# Shaping a minibinder against an NTF2 family protein

The surface our binder covers is mostly helical. It offers a patch of small side chains (valine, alanines and a threonine), with charged residues and short loops around it. The target is a nuclear transport factor 2 (NTF2) family protein from Sphingomonadales, possibly one domain of a larger chain.

Target sequence: MPKQCTEVNLADWEDRIKRLEDAEAIRNLIASYGPAADRGDAKTVSEIWWKDGAYDVGGFGVSKGRVEIAALITGDTHRQLMAKGCAHILSPHEIDLEGDRATATGYSTVFRKSDSEYEAWRVSFNEWIFEKREDEWRAVLRVNRPVDGKGGLNEH

Starting binder, 85 residues: NRRADRDEDRFRQLRNLLDILLPDGPDDADEDFDEYVEEALEAAARLAERIGRSGAGSAYRRLTREFAELRARAEAVREERRRSR

Predicted starting complex, target first:
């Protein structure tokens, strides 16, 4: 039997597994944001991004680099959410892998405790760009826009 | 003005971040910790300077004092870590 058949199949399976591992790494990064933010772990939040990464929230400003991203977690708005009790829930995201670059899109909702219930405080659509560098995935951009029924966000 | 207010908010964000990063008894810091703290201090310094240029004198004076205190705390933590190693 020619070794070409087993060697080609093995290399093909390794590529397929690598793509699954890449997608899973990206899903884990996205999923880690909420719990880290909600416990006030600003450093872990910032490490979801590469050092040159950015986070654009609501269109009011862009946090560039890990320090500015981490500082969002220590800001008054976020601390007030934590003091009430909050959960940042990120839905499963649709991931489009293209070599060492990926895009991901999905919703996030911030729930805040209000007496005996949790209310939806902010519902947003997220667009991420991820890059693989030195065999690791991290974000280079996240754009978070509130869902408000205007055509702009619904046209994405 | 509104820009100065936003810059002041961002300064407070960075101050609060540094309060978390600079624990009493800093035995667990690594080289990434020192770089991260210095980046936060530099970002805070730039904001304080921008507020000063905007003509917000009382805010600038307050933030300059707060920044000097943060820098002194950071240096004290770094010196203590050097001695503990």

All structures and binding effects here are computed, not measured, and may be mistaken.

The binder meets the target with its first and second helices. Each candidate is made from, and compared with, the best design so far, which we call the parent sequence. Mutations are always in the binder.

## 1. Tyr36→Glu

Tyr36, on helix 2, hydrogen-bonds to target Ser46 and rests against target Val67. With glutamate here, predicted binding goes down.

The candidate has no reliable bound pose, so we cannot read new contacts. A charged carboxylate is probably a poor cover for a nonpolar valine.

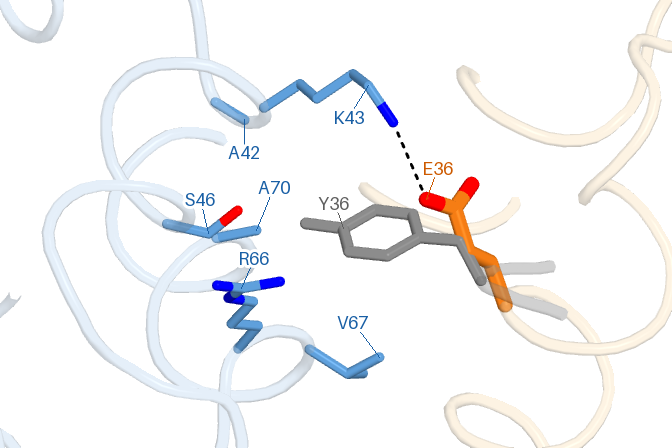
Tyr36→Glu near target Ser46, Val67 and Ala70, with the old side chain gray, the new one orange and target residues blue. In every panel, a dashed line is a polar contact in that particular model; a bond that most other predictions lack is treated as absent in the text.

## 2. Arg12→Tyr, Gln13→Val, Ile20→Tyr

All three sit on helix 1. Arg12 forms a salt bridge with target Asp76, and Ile20 lies against target Thr74. Gln13 touches target Ala71 and Gly75 and makes a backbone hydrogen bond with Thr74. The predicted consequence for complex formation is a large loss.

No convincing pose emerges. Removing the salt bridge, placing a β-branched valine in the helix, or adding aromatic bulk could each be responsible. The parent stays.

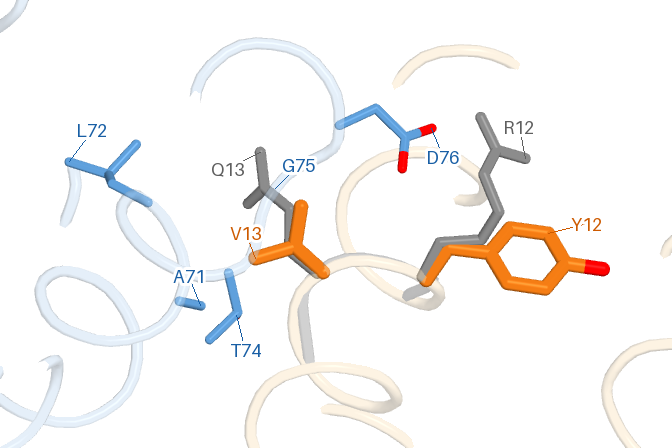
Gln13→Val and Arg12→Tyr, laid onto the parent's pose, beside target Ala71, Thr74, Gly75 and Asp76.

## 3. Gln13→Ala

Here Gln13, which lies against target Ala71 and Gly75, changes alone. The modeled complex suggests that alanine tightens binding greatly.

Ala13 keeps the Ala71 contact and the backbone hydrogen bond with target Thr74, but no longer reaches Gly75. Binder Leu17 loses its own backbone bond to Thr74, and binder Asp9 comes near the like-charged target Asp76, so the contacts alone do not explain the gain. Plausibly, a small, helix-favoring residue lets the two surfaces sit together more comfortably. This candidate becomes the parent sequence.

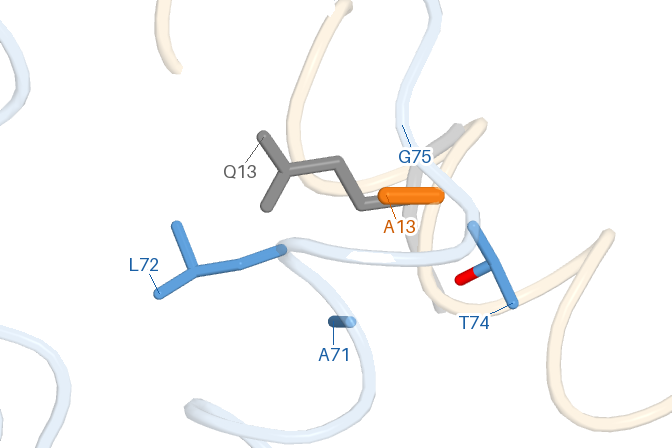
Gln13→Ala facing target Ala71, Thr74 and Gly75.

## 4. Ala13→Thr, Leu14→Met, Glu35→His

Ala13 and Leu14 both contact target Ala71, while Glu35, on helix 2, pairs with target Lys51. In the prediction, this candidate behaves as a severely compromised binder.

Its placement on the target is uncertain. Threonine may crowd position 13, but the altered neighbor and the removal of a charge partner for Lys51 are also suspects.

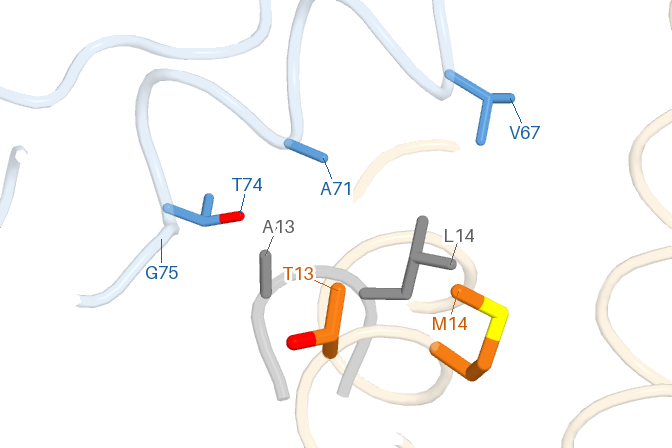
Ala13→Thr and Leu14→Met near target Val67, Ala71 and Thr74.

## 5. Glu8→Leu, Arg10→Glu, Tyr36→Met

Glu8 has no lasting target contact, and Arg10 only grazes target Phe60, Gly61 and Val62. Tyr36 engages target Ser46 and Val67. Predicted binding holds about steady against the parent, which we keep.

Neither Leu8 nor Glu10 settles on the target. Met36 still covers Val67 but cannot make the Ser46 hydrogen bond. Binder Leu14 leaves target Ala71, and binder Asp32 approaches the like-charged target Glu47. These changes appear to be minor or to cancel.

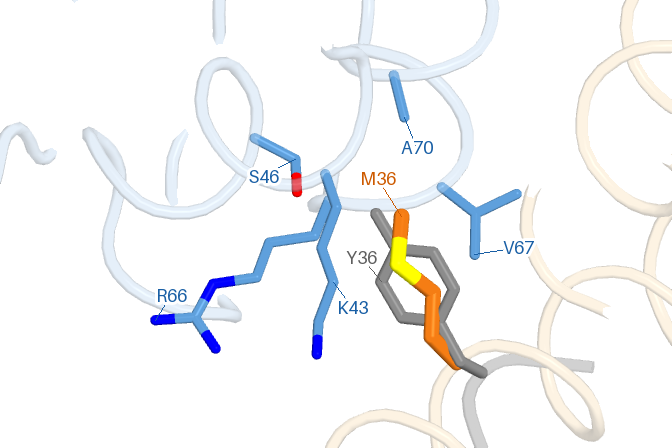
Tyr36→Met among target Lys43, Ser46, Val67 and Ala70.

## 6. Tyr36→Met

Now Tyr36, the partner of target Ser46 and Val67, is replaced by itself. Relative to the parent, the mutation is likely neutral for binding.

Met36 again lies on Val67, and binder Leu14 again loses target Ala71. Compare candidate 1: methionine is tolerated where glutamate is not. We infer that nonpolar cover for Val67 matters more than the bond to Ser46. The parent is unchanged.

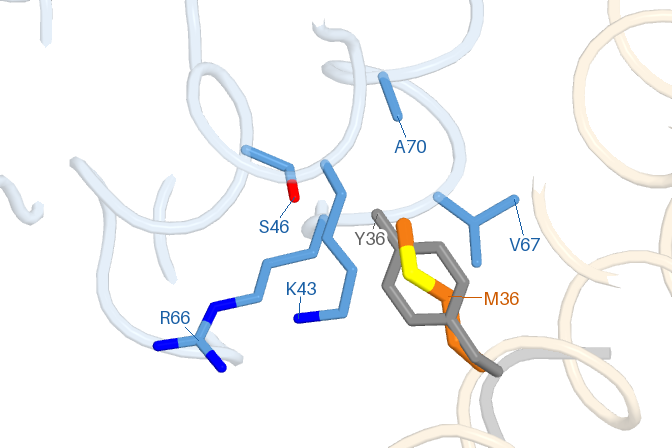
Tyr36→Met with target Ser46, Arg66 and Val67.

## 7. Ala13→Asn, Asn16→Glu

Ala13 sits against target Ala71. One helical turn on, Asn16 hydrogen-bonds to the backbone of target Thr74 and contacts both that residue and target Arg79. With this pair of mutations, computed binding falls sharply.

There is no dependable pose. Glutamate might seem a good match for Arg79, but it cannot donate a hydrogen bond as asparagine does, and it sits near target Asp76. Asn13 may also be too large.

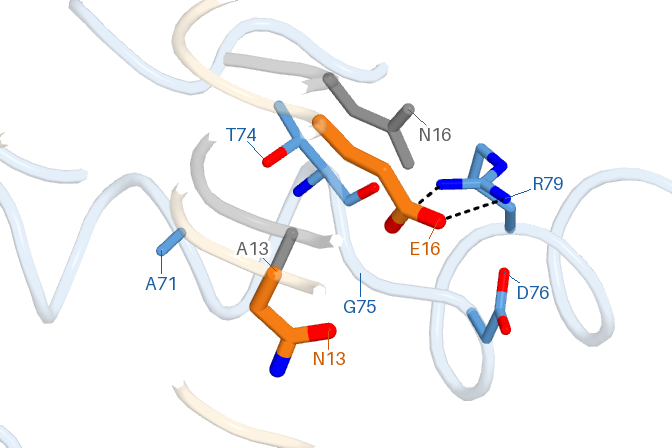
Asn16→Glu and Ala13→Asn beside target Ala71, Thr74, Asp76 and Arg79.

## 8. Arg12→Ile, Asp30→Asn, Arg46→Phe

Arg12 pairs with target Asp76. Asp30, in a loop, has no regular partner, and binder Arg46 on helix 2 just brushes target Glu68. The predicted effect on complex formation is a loss.

Ile12 scarcely reaches Asp76, and neither Asn30 nor Phe46 holds a contact. Binder Arg10 gains a salt bridge with Glu68, apparently without compensating. Losing the Asp76 pairing is the likeliest cause, though it is not isolated.

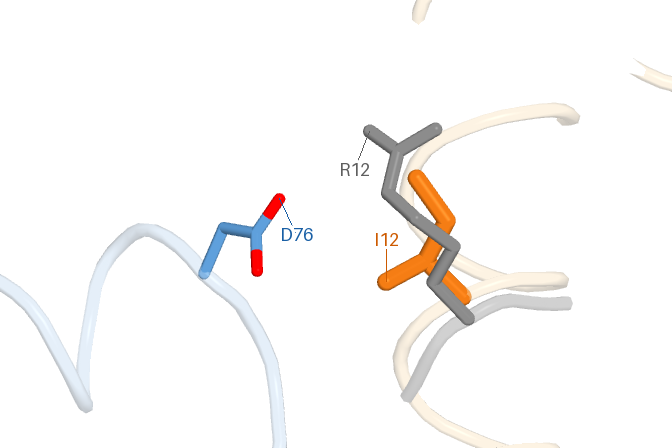
Arg12→Ile opposite target Asp76.

## 9. Ala13→Thr, Leu14→Gln, Asn16→Gln

Ala13 and Leu14 lie on target Ala71, and Asn16 bonds to the backbone of target Thr74. Modeling suggests that these mutations loosen binding greatly.

The candidate finds no well-defined position. Gln16 retains an amide, but its extra length may spoil the hydrogen-bond geometry. Larger Thr13 and polar Gln14 could also fit poorly over Ala71.

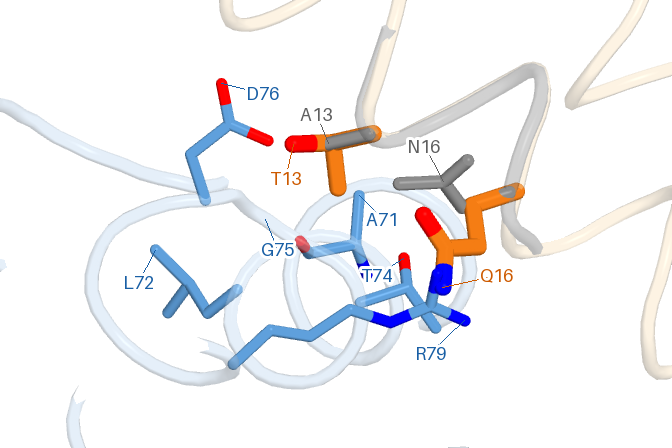
Asn16→Gln and Ala13→Thr, laid onto the parent's pose, near target Ala71, Thr74 and Arg79.

## 10. Asn16→His, Glu39→Arg

Asn16 contacts target Thr74 and Arg79, and Glu39, on helix 2, leans on target Val67. This candidate is modeled as a much weaker binder.

His16 still touches Thr74 and Arg79, and Arg39 still touches Val67, but the hydrogen bond from position 16 to the target backbone is gone. That points toward a need for asparagine, although the charge reversal at 39 may contribute.

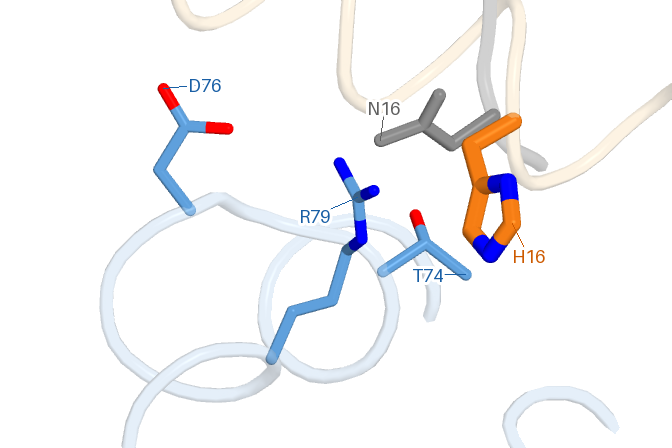
Asn16→His with target Thr74, Asp76 and Arg79.

## 11. Arg6→Leu, Ala13→Ser, Ala40→Tyr

Arg6 skims target Phe60, Ala13 contacts target Ala71 and Thr74, and binder Ala40 lies just within reach of target Val67. Predicted binding deteriorates versus the parent.

Leu6 makes no lasting contact, Ser13 preserves alanine's contacts, and Tyr40 presses on Val67. Binder Ile20 settles onto Thr74, while binder Asp32 pairs with target Lys43 but nears target Glu47. These contacts do not explain the decline. Serine's lower helix propensity or tyrosine's bulk might.

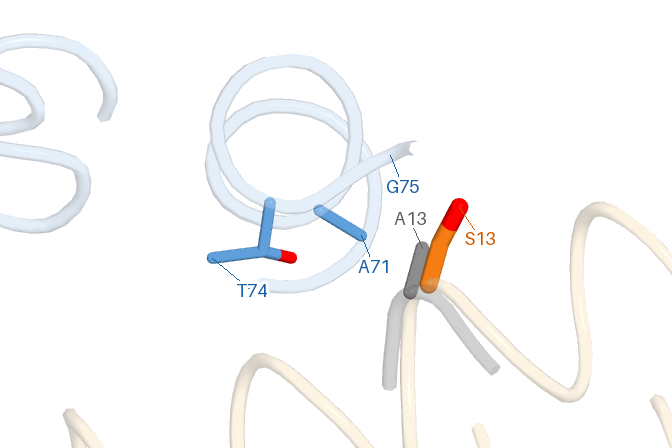
Ala13→Ser facing target Ala71, Thr74 and Gly75.

## 12. Arg6→Leu, Ile20→Asp, Asp30→Gln

In the parent, Arg6 lightly touches target Phe60, Ile20 is only marginally against target Thr74 and Arg79, and Asp30 has no partner. Together the mutations are likely neutral for binding, and are not carried forward.

Asp20 forms a salt bridge with Arg79, Leu6 grazes target Gly59 and Phe60, and Gln30 stays free. Binder Arg10 and Ala43 reach target Glu68, and binder Leu17 reaches target Val67. New contacts need not pay: exposed salt bridges often do little more than replace interactions with water.

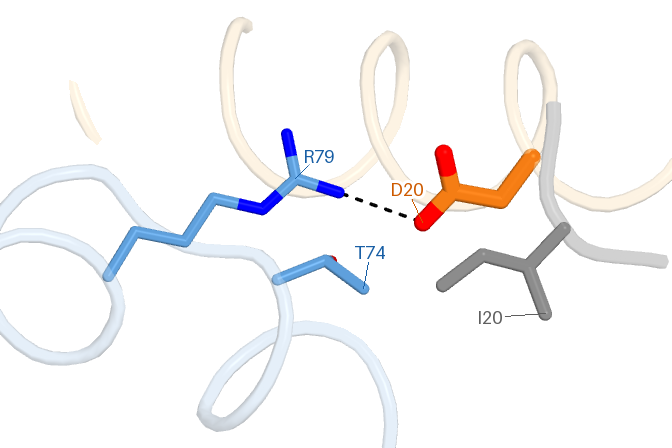
Ile20→Asp near target Thr74 and Arg79.

## 13. Ala43→Met

Binder Ala43, on helix 2, has no steady contact with the target. With methionine here, computed binding is about flat, so the parent stands.

Met43 extends onto target Val67 and Glu68, while binder Leu14 comes off target Ala71. The new packing may simply offset what is lost.

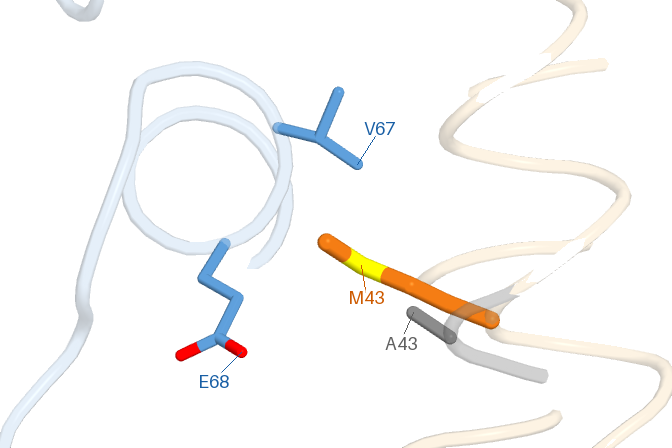
Ala43→Met beside target Val67 and Glu68.

## 14. Ile20→Gln, Ala29→Asn, Tyr36→Met

Ile20 is at the fringe of target Thr74 and Arg79, loop residue Ala29 has no partner, and Tyr36 engages target Ser46 and Val67. The predicted result for complex formation is a gain.

Gln20 hydrogen-bonds to the backbone of target Gly40 and Ala42, and binder Leu21 now rests on target Lys43. Met36 covers Val67, Asn29 stays free, and binder Leu14 leaves target Ala71. Since Met36 was neutral alone, Gln20's bonds are an attractive explanation, but no candidate isolates them. All three mutations enter the parent sequence.

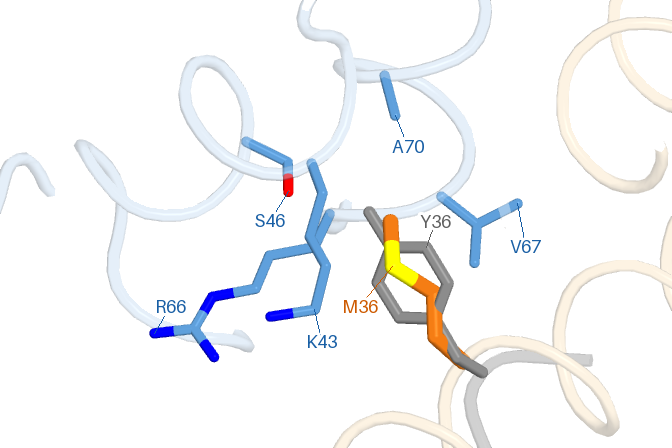
Tyr36→Met near target Lys43, Ser46 and Val67.

## 15. Ala4→Val, Ala43→Met

Neither Ala4, early in helix 1, nor binder Ala43 holds a contact with the target. The modeled complex suggests that this pair tightens binding, and both are kept.

Met43 lies across target Val67 and Glu68, while Val4 has no steady partner. Met43 was neutral in the previous parent, so the gain may reflect its new setting alongside Met36, an indirect effect of Val4, or both.

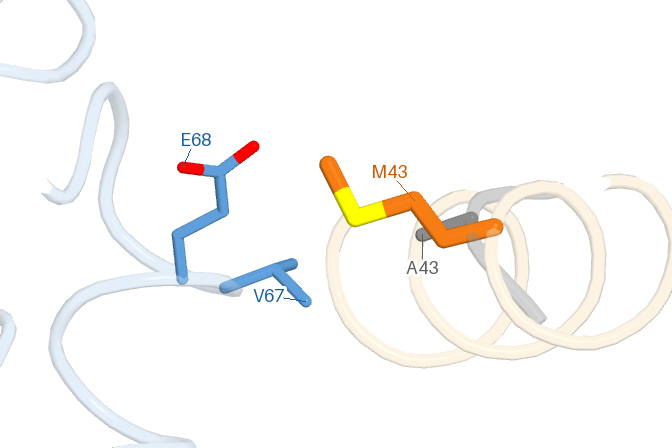
Ala43→Met with target Val67 and Glu68.

## The resulting design

Candidate 15 is the best overall, with a confidently modeled interface and far better predicted binding than the start. It carries Ala4→Val, Gln13→Ala, Ile20→Gln, Ala29→Asn, Tyr36→Met and Ala43→Met.

Final sequence: NRRVDRDEDRFRALRNLLDQLLPDGPDDNDEDFDEMVEEALEMAARLAERIGRSGAGSAYRRLTREFAELRARAEAVREERRRSR

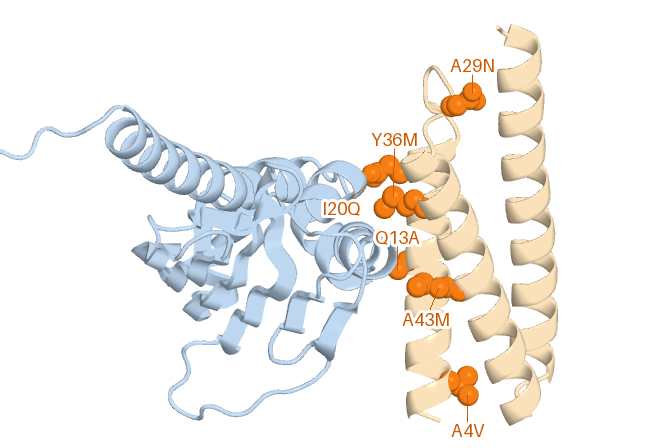
The whole final complex, with the target pale blue, the binder pale orange and side chains that differ from the start as orange spheres.

## What this target wants

On binder helix 1, the predictions favor alanine at position 13, against target Ala71 and Thr74. This is the only gain traced to a single mutation. They also favor keeping Arg12 for target Asp76 and Asn16 for the Thr74 backbone. Leu17 covers target Ala70 and Thr74, while Gln20 and Leu21 extend the interface to target Gly40, Ala42 and Lys43.

On helix 2, they favor a large, mostly nonpolar residue at 36, either tyrosine or methionine, over target Val67. In the best design, Glu39 and Met43 join it there, and Asp32 and Glu35 pair with target Lys51.

The predictions argue against glutamate at 36, side chains larger than alanine at 13, and replacing Arg12 or Asn16, though much of that evidence comes from combined mutations. Extra contacts alone do not reliably improve predicted binding.